# Reshaping an antibody against a DUF1488 protein

The surface this antibody covers includes a helix with an exposed tryptophan, an aromatic loop, and a second helix rich in acidic side chains. It belongs to a DUF1488 domain-containing protein from Pseudomonadota.

Target sequence: MRCASASESVMSDFLLTLPEDFDRHEWATTAKGWFTGAQLTVSGKTYSLTFYDPVRLSQEIRDEFSCGNDCFFEQNLIVVRSVTRSAMERAAAFLVQSGQARSLLQIEPSSSQ

Starting antibody Fv: VH: QVQLQESGPGLVKPSETLSLTCTVSGFSPSRILVHWVRQAPGKGLEWLGVINNNGQTEYNTPFTSRLTISVDTSKNQFSLKLSSVTAADTAVYYCARFGKRSGGHWGQGTLVTVSS VL: EIVLTQSPDFQSVTPKEKVTITCRASQSVSLDTHWYQQKPDQSPKLLIKHAGQSMSGIPSRFSGSGSGTDFTLTINSLEAEDAATYYCQQDYSVYGTFGQGTKLEIK

Co-folded model of the target and the binder:
């Protein structure tokens, strides 16, 4: 089903960039259940996305609280049923077409000064 | 909570096969990568290989001819076998699951000495 | 194969000084570089995840930065307890490769 009303004129084009070797190692990423190497480019802005499947996210939340932290917070967190190229591409497309990509935080350079 | 524990003999004779087991608890079988890392005395950390719950593996290139990593999901156990060992294979061996936020989970490590 | 090269291999430092350790990847690893601290006779301890995300309980004097191929671990005001060997690691690829290590000693 397509939602034609969301972000019609602003978010029509995007690029999801994955690492050069991602497809060769997708099996490991899917087994791991999280991935941080995805970058979404929309309207000249770049966003770093963090993908989880629900099982791995639950494990990470439990581990966070076991270490004594009071909350779990993560920027640009996206949950997919399984961390695969196709699932991440579909999620990125949904975020752009729905206008929700505007809520993403643009990555700050982590490079040395 | 995920916990990992290495076990195996502490002494292996040269030319024989080093065999270790990593027992893992607190995880879903469909969402784990187990890595093997070693550290020879006075040396740095050396990544050996990785396996998923389906037995798919990758090995560090120098070890491809000697290293076998396997899994028994019914026992939540991951095994490492390194054949034709020499004194250069003396090291502390770790199994680990790398975490996204929590720092992951490393076993305590087990020293394996290769000696006559 | 992704190779991580650290600099320096060794540094003798005075307490309260700023220390900078670099890690260069042979190809881009995005933000997937992590920093470990290892004290003598201890297991490695993760300090910084994903280039700049400090782990819980790590003193604020430790910080990380970088992306792509060049990464830095900074200790802003060194304390005597920071004498250790520091490793960068990447898990961008399936291989989980480590740098060769940087040993810090206190003068």
């Amino acid at each position: 089903m397509r939602c034609a009303s969301a972000s019609e004129s602003v978010m029509s084009d995007f690029l999801l960039t994955l690492p050069e070797d991602f497809d060769r190692h997708e099996w490991a990423t899917t087994a791991k259940g999280w991935f941080t190497g995805a970058q979404l480019t929309v309207s000249g802005k770049t966003y770093s996305l963090t993908f989880y499947d629900p099982v791995r996210l639950s494990q990470e939340i439990r581990d966070e609280f076991s270490c004594g932290n009071d909350c779990f917070f993560e920027q640009n967190l996206i949950v997919v049923r399984s961390v695969t190229r196709s699932a991440m591409e579909r999620a990125a497309a949904f975020l752009v077409q729905s206008g929700q990509a505007r809520s993403l935080l643009q990555i700050e350079p982590s490079s040395s000064q | 909570q995920v916990q990992l524990q290495e076990s195996g003999p502490g002494l292996v004779k040269p030319s024989e096969t080093l065999s270790l087991t990593c027992t893992v608890s607190g995880f879903s079988p469909s969402r784990i990568l187990v890595h093997w890392v070693r550290q020879a005395p006075g040396k740095g950390l050396e990544w050996l290989g990785v396996i998923n719950n389906n037995g798919q593996t990758e090995y560090n290139t120098p070890f491809t001819s000697r290293l076998t990593i396997s899994v028994d999901t019914s026992k939540n156990q991951f095994s490492l076998k390194l054949s034709s060992v020499t004194a250069a294979d003396t090291a502390v061996y770790y199994c680990a699951r790398f975490g996204k936020r929590s720092g992951g989970h490393w076993g305590q490590g087990t020293l394996v000495t290769v000696s006559s | 194969e992704i190779v991580l090269t650290q600099s320096p291999d060794f540094q003798s430092v005075t307490p309260k000084e700023k220390v900078t350790i670099t890690c260069r990847a042979s190809q881009s690893v995005s933000l997937d570089t992590h920093w470990y601290q290892q004290k003598p006779d201890q297991s490695p301890k993760l300090l910084i995840k994903h280039a700049g995300q400090s782990m819980s309980g790590i003193p604020s004097r430790f910080s990380g930065s970088g992306s792509g191929t060049d990464f830095t671990l900074t200790i802003n005001s060194l304390e005597a307890e920071d004498a250790a060997t520091y490793y960068c690691q990447q898990d961008y690829s399936v291989y989980g490769t480590f740098g060769q290590g940087t040993k810090l000693e206190i003068k």

Every structure and outcome here comes from computation, and none from measurement. Numbering is sequential along each chain and follows no antibody scheme. Antibody residues are marked heavy or light, and unmarked residues are the target's. Each round makes replacements in the incumbent, the best design so far.

## Heavy T57I + heavy F98I

Heavy T57 in CDR-H2 grazes W27, and heavy F98 in CDR-H3 makes a backbone hydrogen bond to R56. Is predicted binding preserved, improved or reduced with isoleucine at both?

Reduced. Heavy I57 still grazes W27, but heavy I98 has no steady contact, and packing elsewhere against W27, A28 and E60 loosens. The phenylalanine may help shape its loop.

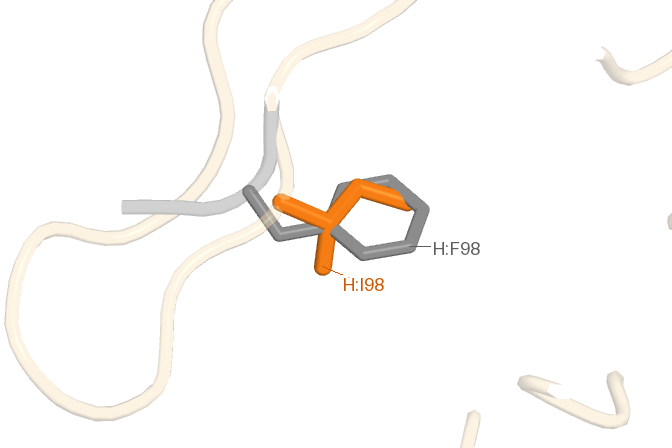
Heavy F98I, with the old binder overlaid on the new pose, the old side chain gray and the new orange; no target residue (blue elsewhere) is near enough to draw. Only one of the repeated predictions is pictured each time, with dashes for its possible hydrogen bonds; a bond that most other predictions lack is treated as absent in the text.

## Light Y92V + light Y95T

In CDR-L3, light Y92 rests on P19 and light Y95 hydrogen-bonds to R24. How do these replacements alter the modelled interaction?

They leave it about the same, and the incumbent stays. Neither smaller residue keeps a steady contact, which suggests that these tyrosines contribute little at this stage.

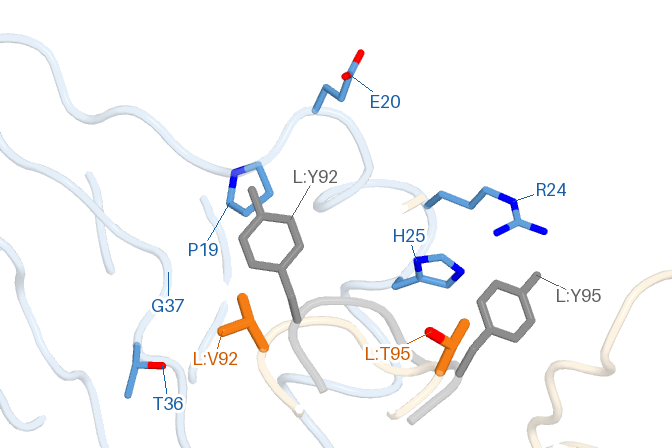
Light Y92V + light Y95T, with P19, R24 and H25.

## Heavy R101F + light Y95N

Heavy R101 in CDR-H3 forms salt bridges with E64 and E74 and also contacts E60, F72 and F73. Light Y95 bonds to R24. Is this variant predicted to bind more tightly than the incumbent?

No; predicted binding is weaker. Heavy F101 lies against Y52, E60, F72 and E74, and light N95 lets go of R24. In this pose, a ring probably compensates poorly for the salt bridges.

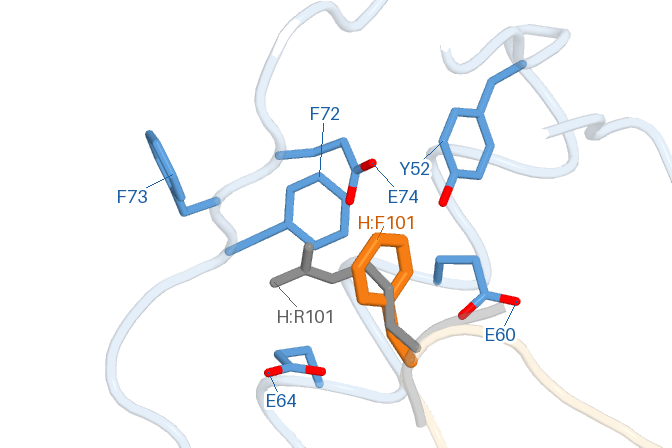
Heavy R101F, with E60, E64, F72 and E74.

## Heavy K100L + light V94H

Heavy K100 pairs with E74 and lies along W34, T36, Y52 and E60. Light V94 touches H25, W27 and A28. Are the replacements good or bad for predicted binding?

Neither, so they are not kept. Heavy L100 loses the salt bridge and only skims the target, while light H94 keeps its packing and adds a hydrogen bond to H25. Gain and loss may cancel.

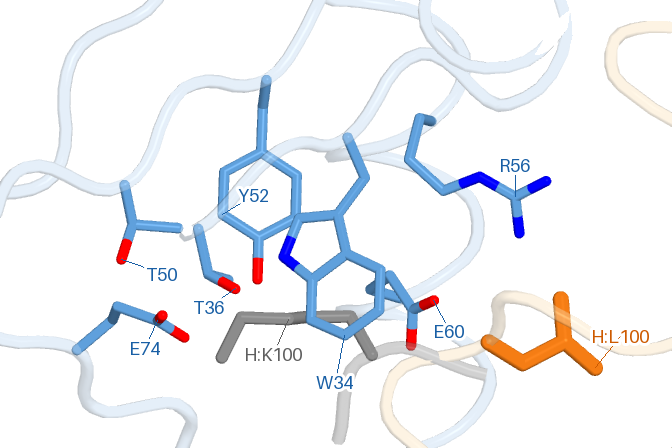
Heavy K100L, with W34, T36, Y52 and E74.

## Heavy G99R + heavy S102D

In CDR-H3, heavy G99 brushes W34, R56 and E60, and heavy S102 hydrogen-bonds to D63. What affinity change is expected?

A decrease. The complex cannot be placed reliably, so the new contacts are unknown. Like charges could be responsible, with arginine near R56 and aspartate near D63.

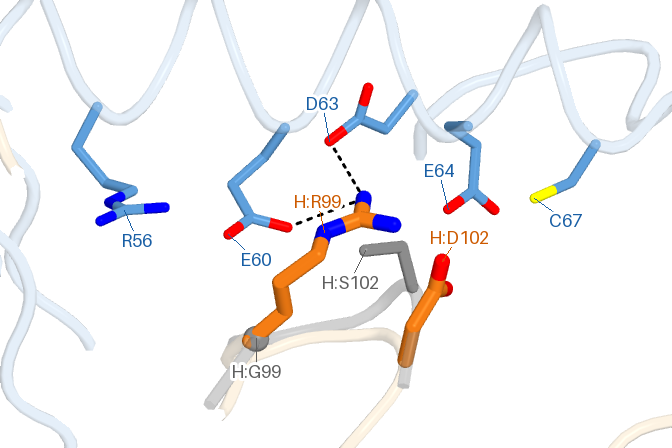
Heavy G99R + heavy S102D, with R56, E60 and D63.

## Heavy S28T + heavy T57F

Heavy S28 in CDR-H1 just reaches V55 and Q59, as heavy T57 does W27. Do these replacements preserve, improve or reduce predicted binding?

They preserve it, and the incumbent stays. Heavy T28 settles against V55, while heavy F57 remains marginal to W27. Both positions seem peripheral.

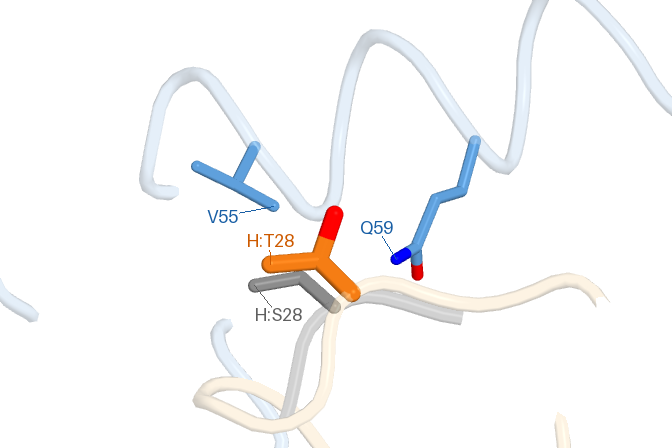
Heavy S28T, with V55 and Q59.

## Heavy G99L + light S93L

Heavy G99 only skims W34, R56 and E60, and light S93 in CDR-L3 has no steady partner. How does leucine at both alter the modelled interaction?

It is greatly enhanced, and this design becomes the incumbent. Light L93 nestles among P19, F22, H25 and F35 and makes a backbone hydrogen bond to K32. Heavy L99 leans on R56, and heavy E58 gains a hydrogen bond to H25. Filling a largely hydrophobic patch is a plausible cause, though the two leucines' shares cannot be separated.

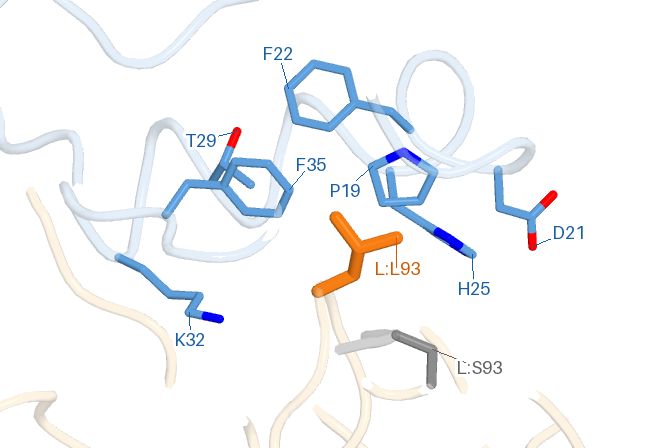
Light S93L, with P19, F22, H25, K32 and F35.

## Heavy E58A + heavy S102T

Heavy E58 in CDR-H2 forms a salt bridge with R24, hydrogen-bonds to H25 and touches W27. Heavy S102 now only brushes E60 and D63. Is this variant predicted to bind more tightly?

No; predicted binding is far weaker. Heavy T102 meets D63 and C67, but heavy A58 merely grazes W27, and heavy L33 slips off W27 and A28. Losing the carboxylate's bonds is the likely cost.

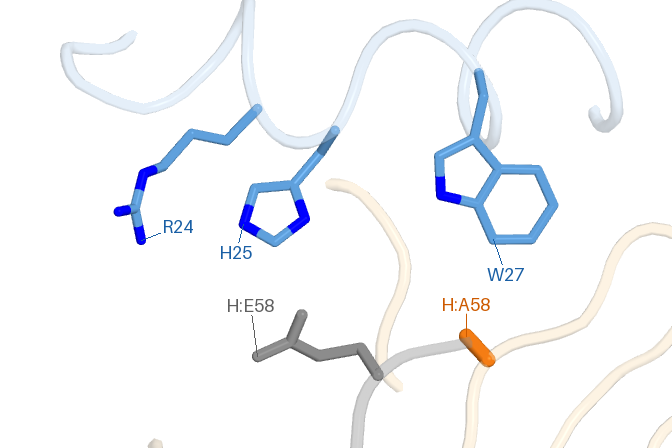
Heavy E58A, with R24, H25 and W27.

## Heavy K100H + light D32Y

Heavy K100 pairs with E74 and contacts W34, T36, T50, Y52 and E60. Light D32 in CDR-L1 hydrogen-bonds to T36. Is the change good or bad for predicted binding?

Very bad. Heavy H100 loses the salt bridge, light Y32 still bonds to T36, and heavy-chain contacts with H25, W27 and A28 drop away. Since losing this lysine is tolerated in the heavy K100L round, the bulky tyrosine is a reasonable suspect.

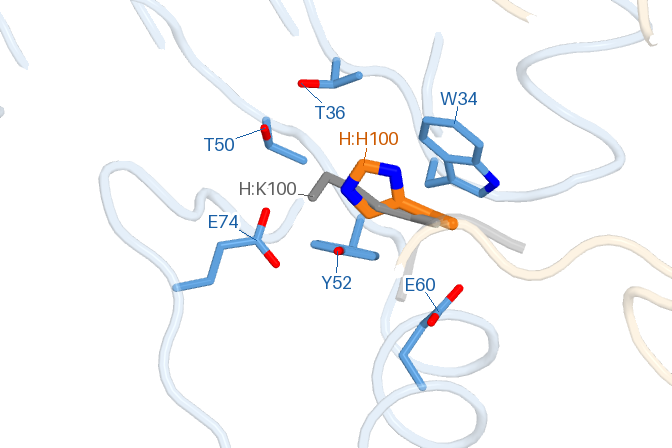
Heavy K100H, with W34, T36, Y52 and E74.

## Light S30D + light D91N

Light S30 in CDR-L1 grazes T36, and light D91 in CDR-L3 makes a backbone hydrogen bond to K32. What affinity change is expected?

A large decrease. Light N91 keeps that bond, light D30 skims T36, G37 and S48, and heavy E58 comes off W27. These modest changes do not explain so large a loss.

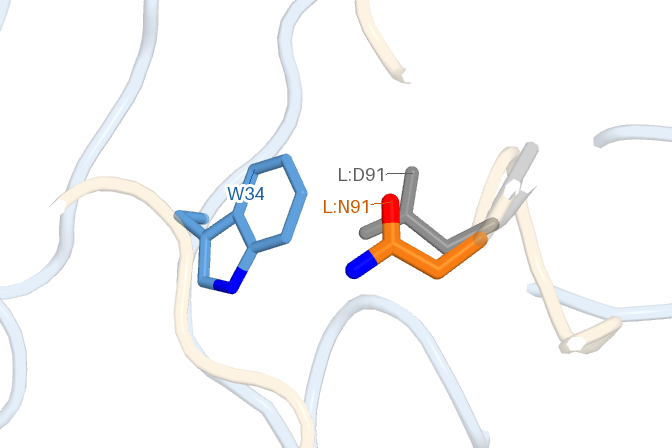
Light D91N, with W34.

## Light L93F + light Y95P

Light L93 sits among P19, F22, H25 and F35 and bonds to K32, while light Y95 now rests on H25. Is predicted binding preserved, improved or reduced by replacing them?

Greatly reduced. Light F93 occupies the same patch without the K32 bond, which light Y92 picks up, and light P95 has no steady contact. The larger ring, proline's rigid backbone or both may distort CDR-L3.

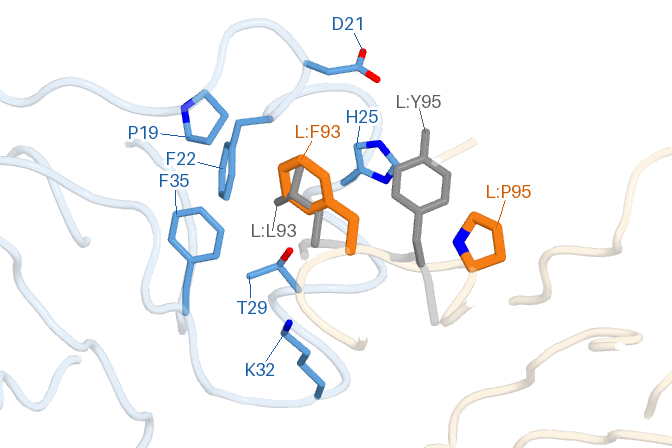
Light L93F + light Y95P, with P19, F22, H25 and F35.

## Heavy F98I + heavy R101Y

Heavy F98 now just brushes W34. Heavy R101 pairs with E64 and E74 and contacts E60, F72 and F73. How do the replacements alter the modelled interaction?

It is greatly diminished. Heavy Y101 hydrogen-bonds to E74 but forms no salt bridges, and heavy I98 has no steady partner. Both rounds with heavy F98I fare worse, so loop shape may matter alongside the lost charge pairing.

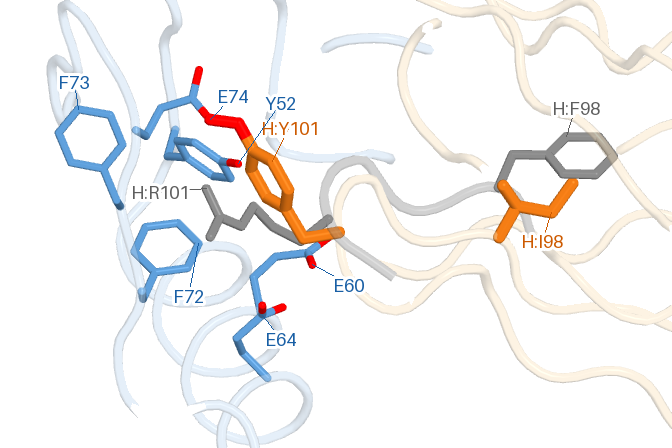
Heavy F98I + heavy R101Y, with Y52, E60, E64 and E74.

## Heavy E58F + heavy R101F

Heavy E58 engages R24, H25 and W27, and heavy R101 pairs with E64 and E74. Is a variant with phenylalanine at both predicted to bind more tightly?

No; predicted binding is weaker. Heavy F58 lies against H25 and W27, and heavy F101 only grazes Q59 and D63. The rings apparently return too little for the salt bridges they remove.

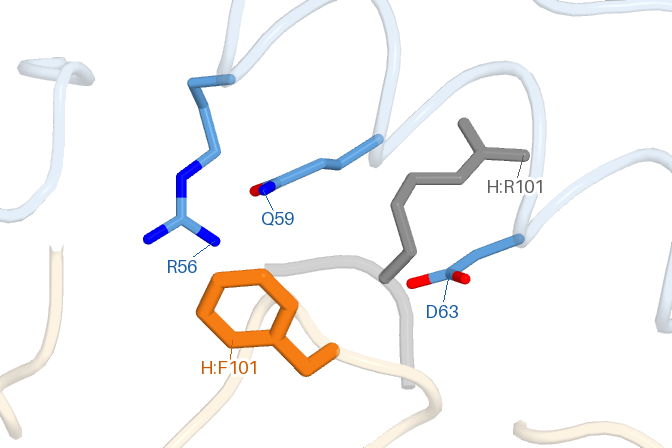
Heavy R101F, with Q59 and D63, the old binder overlaid on the new pose.

## Heavy Q56N + light L31K

Heavy Q56 in CDR-H2 rests on W27, and light L31 in CDR-L1 has no steady contact. Are these replacements good or bad for predicted binding?

Good, and both carry forward. Heavy N56 stays on W27, light K31 has no steady partner either, and light Y92 gains contact with F35. The contacts explain little, although a positive charge may suit the acidic surface nearby.

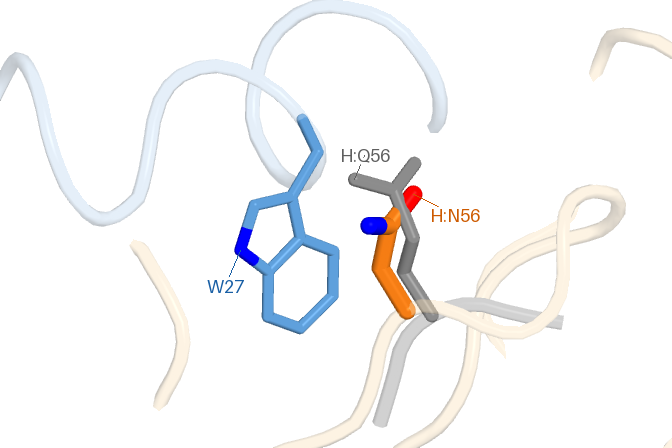
Heavy Q56N, with W27.

## Heavy R101P + light V94A

Heavy R101 still holds E64 and E74, along with E60, F72 and F73. Light V94 touches H25, W27 and A28. What affinity change is expected?

An increase, giving a new incumbent. The pose shifts: heavy P101 rests on Q59, and light A94 adds a backbone hydrogen bond to H25. Light S30 now bonds to T36, and light K49, a framework residue, forms a salt bridge with E60. The new seating seems to repay the arginine's lost salt bridges, but neither replacement can be credited alone.

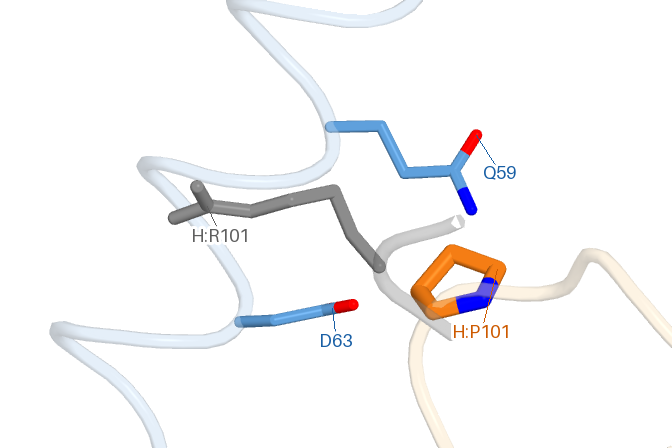
Heavy R101P, with Q59 and D63, the old binder overlaid on the new pose.

## Light Q53N + light A94W

Light Q53 in CDR-L2 skims E60, D63 and E64. Light A94 bonds to H25 and fits against it and W27. How do the replacements alter the modelled interaction?

It is greatly diminished. Light W94 bonds to H25 but loses W27, light N53 has no steady contact, and packing at D21, T36 and Q59 loosens. Tryptophan may be too large for this seating.

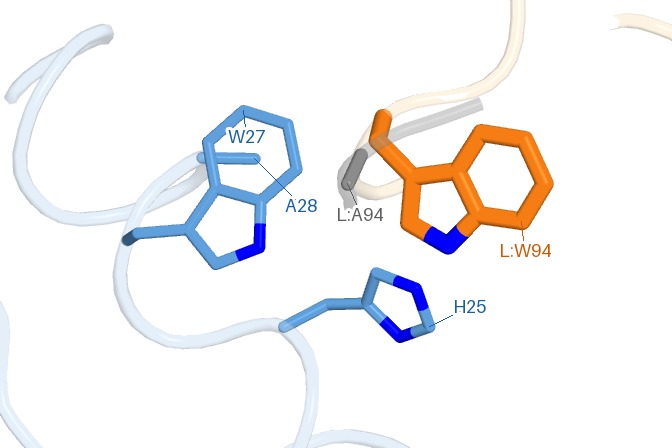
Light A94W, with H25, W27 and A28.

## Heavy E58Y + heavy L99I

Heavy E58 bonds to R24 and H25 and touches W27, while heavy L99 now only brushes R56 and Q59. Is this variant predicted to bind more tightly than the incumbent?

No; predicted binding is weaker. Heavy I99 reaches K32, but heavy Y58 keeps only packing with H25. The hydrogen bonds from light A94 to H25 and light Y95 to R24 also vanish, suggesting that the glutamate supports a shared polar network.

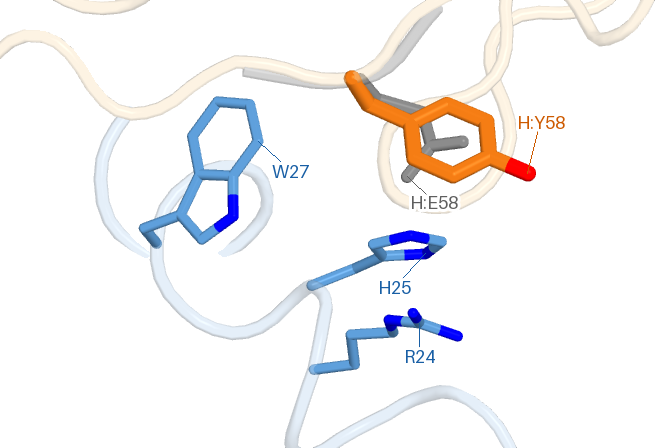
Heavy E58Y, with R24, H25 and W27.

## Heavy E58Y + light D32S

Heavy E58 holds R24, H25 and W27, and light D32 touches W34 and hydrogen-bonds to T36. Is this pair of replacements good or bad for predicted binding?

Bad. Heavy Y58 lies against H25 and W27 without the glutamate's bonds, and light S32 only skims W34 and T36. The same light-chain hydrogen bonds disappear again, which points toward heavy E58Y, though serine may add to the loss.

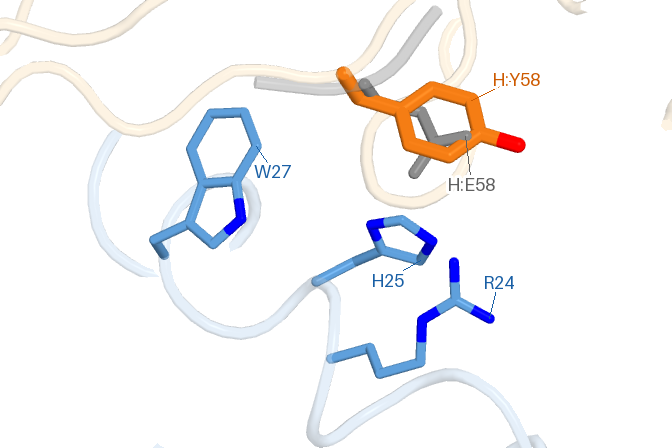
Heavy E58Y, with R24, H25 and W27.

## What does this target want from a binder?

The best design carries heavy Q56N + G99L + R101P and light L31K + S93L + V94A. It is predicted to bind far better than the start, with a confidently modelled interface.

Final sequence: VH: QVQLQESGPGLVKPSETLSLTCTVSGFSPSRILVHWVRQAPGKGLEWLGVINNNGNTEYNTPFTSRLTISVDTSKNQFSLKLSSVTAADTAVYYCARFLKPSGGHWGQGTLVTVSS VL: EIVLTQSPDFQSVTPKEKVTITCRASQSVSKDTHWYQQKPDQSPKLLIKHAGQSMSGIPSRFSGSGSGTDFTLTINSLEAEDAATYYCQQDYLAYGTFGQGTKLEIK

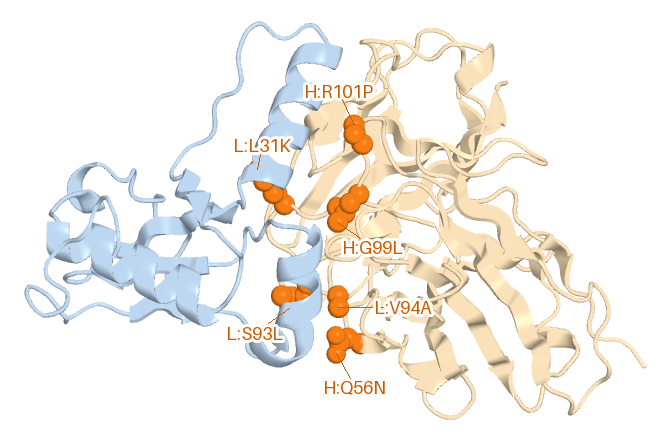
The final complex, target pale blue and binder pale orange, with side chains that differ from the start as orange spheres.

Because the replacements come in pairs, preferences at single positions are inferences. The predictions favor leucine at light 93, set among P19, F22, H25 and F35, and glutamate at heavy 58, facing R24 and H25. Heavy L33, V50, N52 and N56 surround W27, and a small alanine at light 94 suits the final pose.

Along the aromatic loop, they favor short polar residues, light S30 and D32, bonding to T36. The acidic surface is met by lysines in the final model, with light K49 at E60 and D63 and light K31 at E74. Heavy R31 pairs with D53, and a compact proline at heavy 101 rests on Q59.

The predictions disfavor designs that remove the heavy 58 carboxylate or put aromatic rings at heavy 101, as well as those with tyrosine at light 32, phenylalanine at light 93 or tryptophan at light 94. Heavy F98 also seems best left alone, despite its slight contact with the target.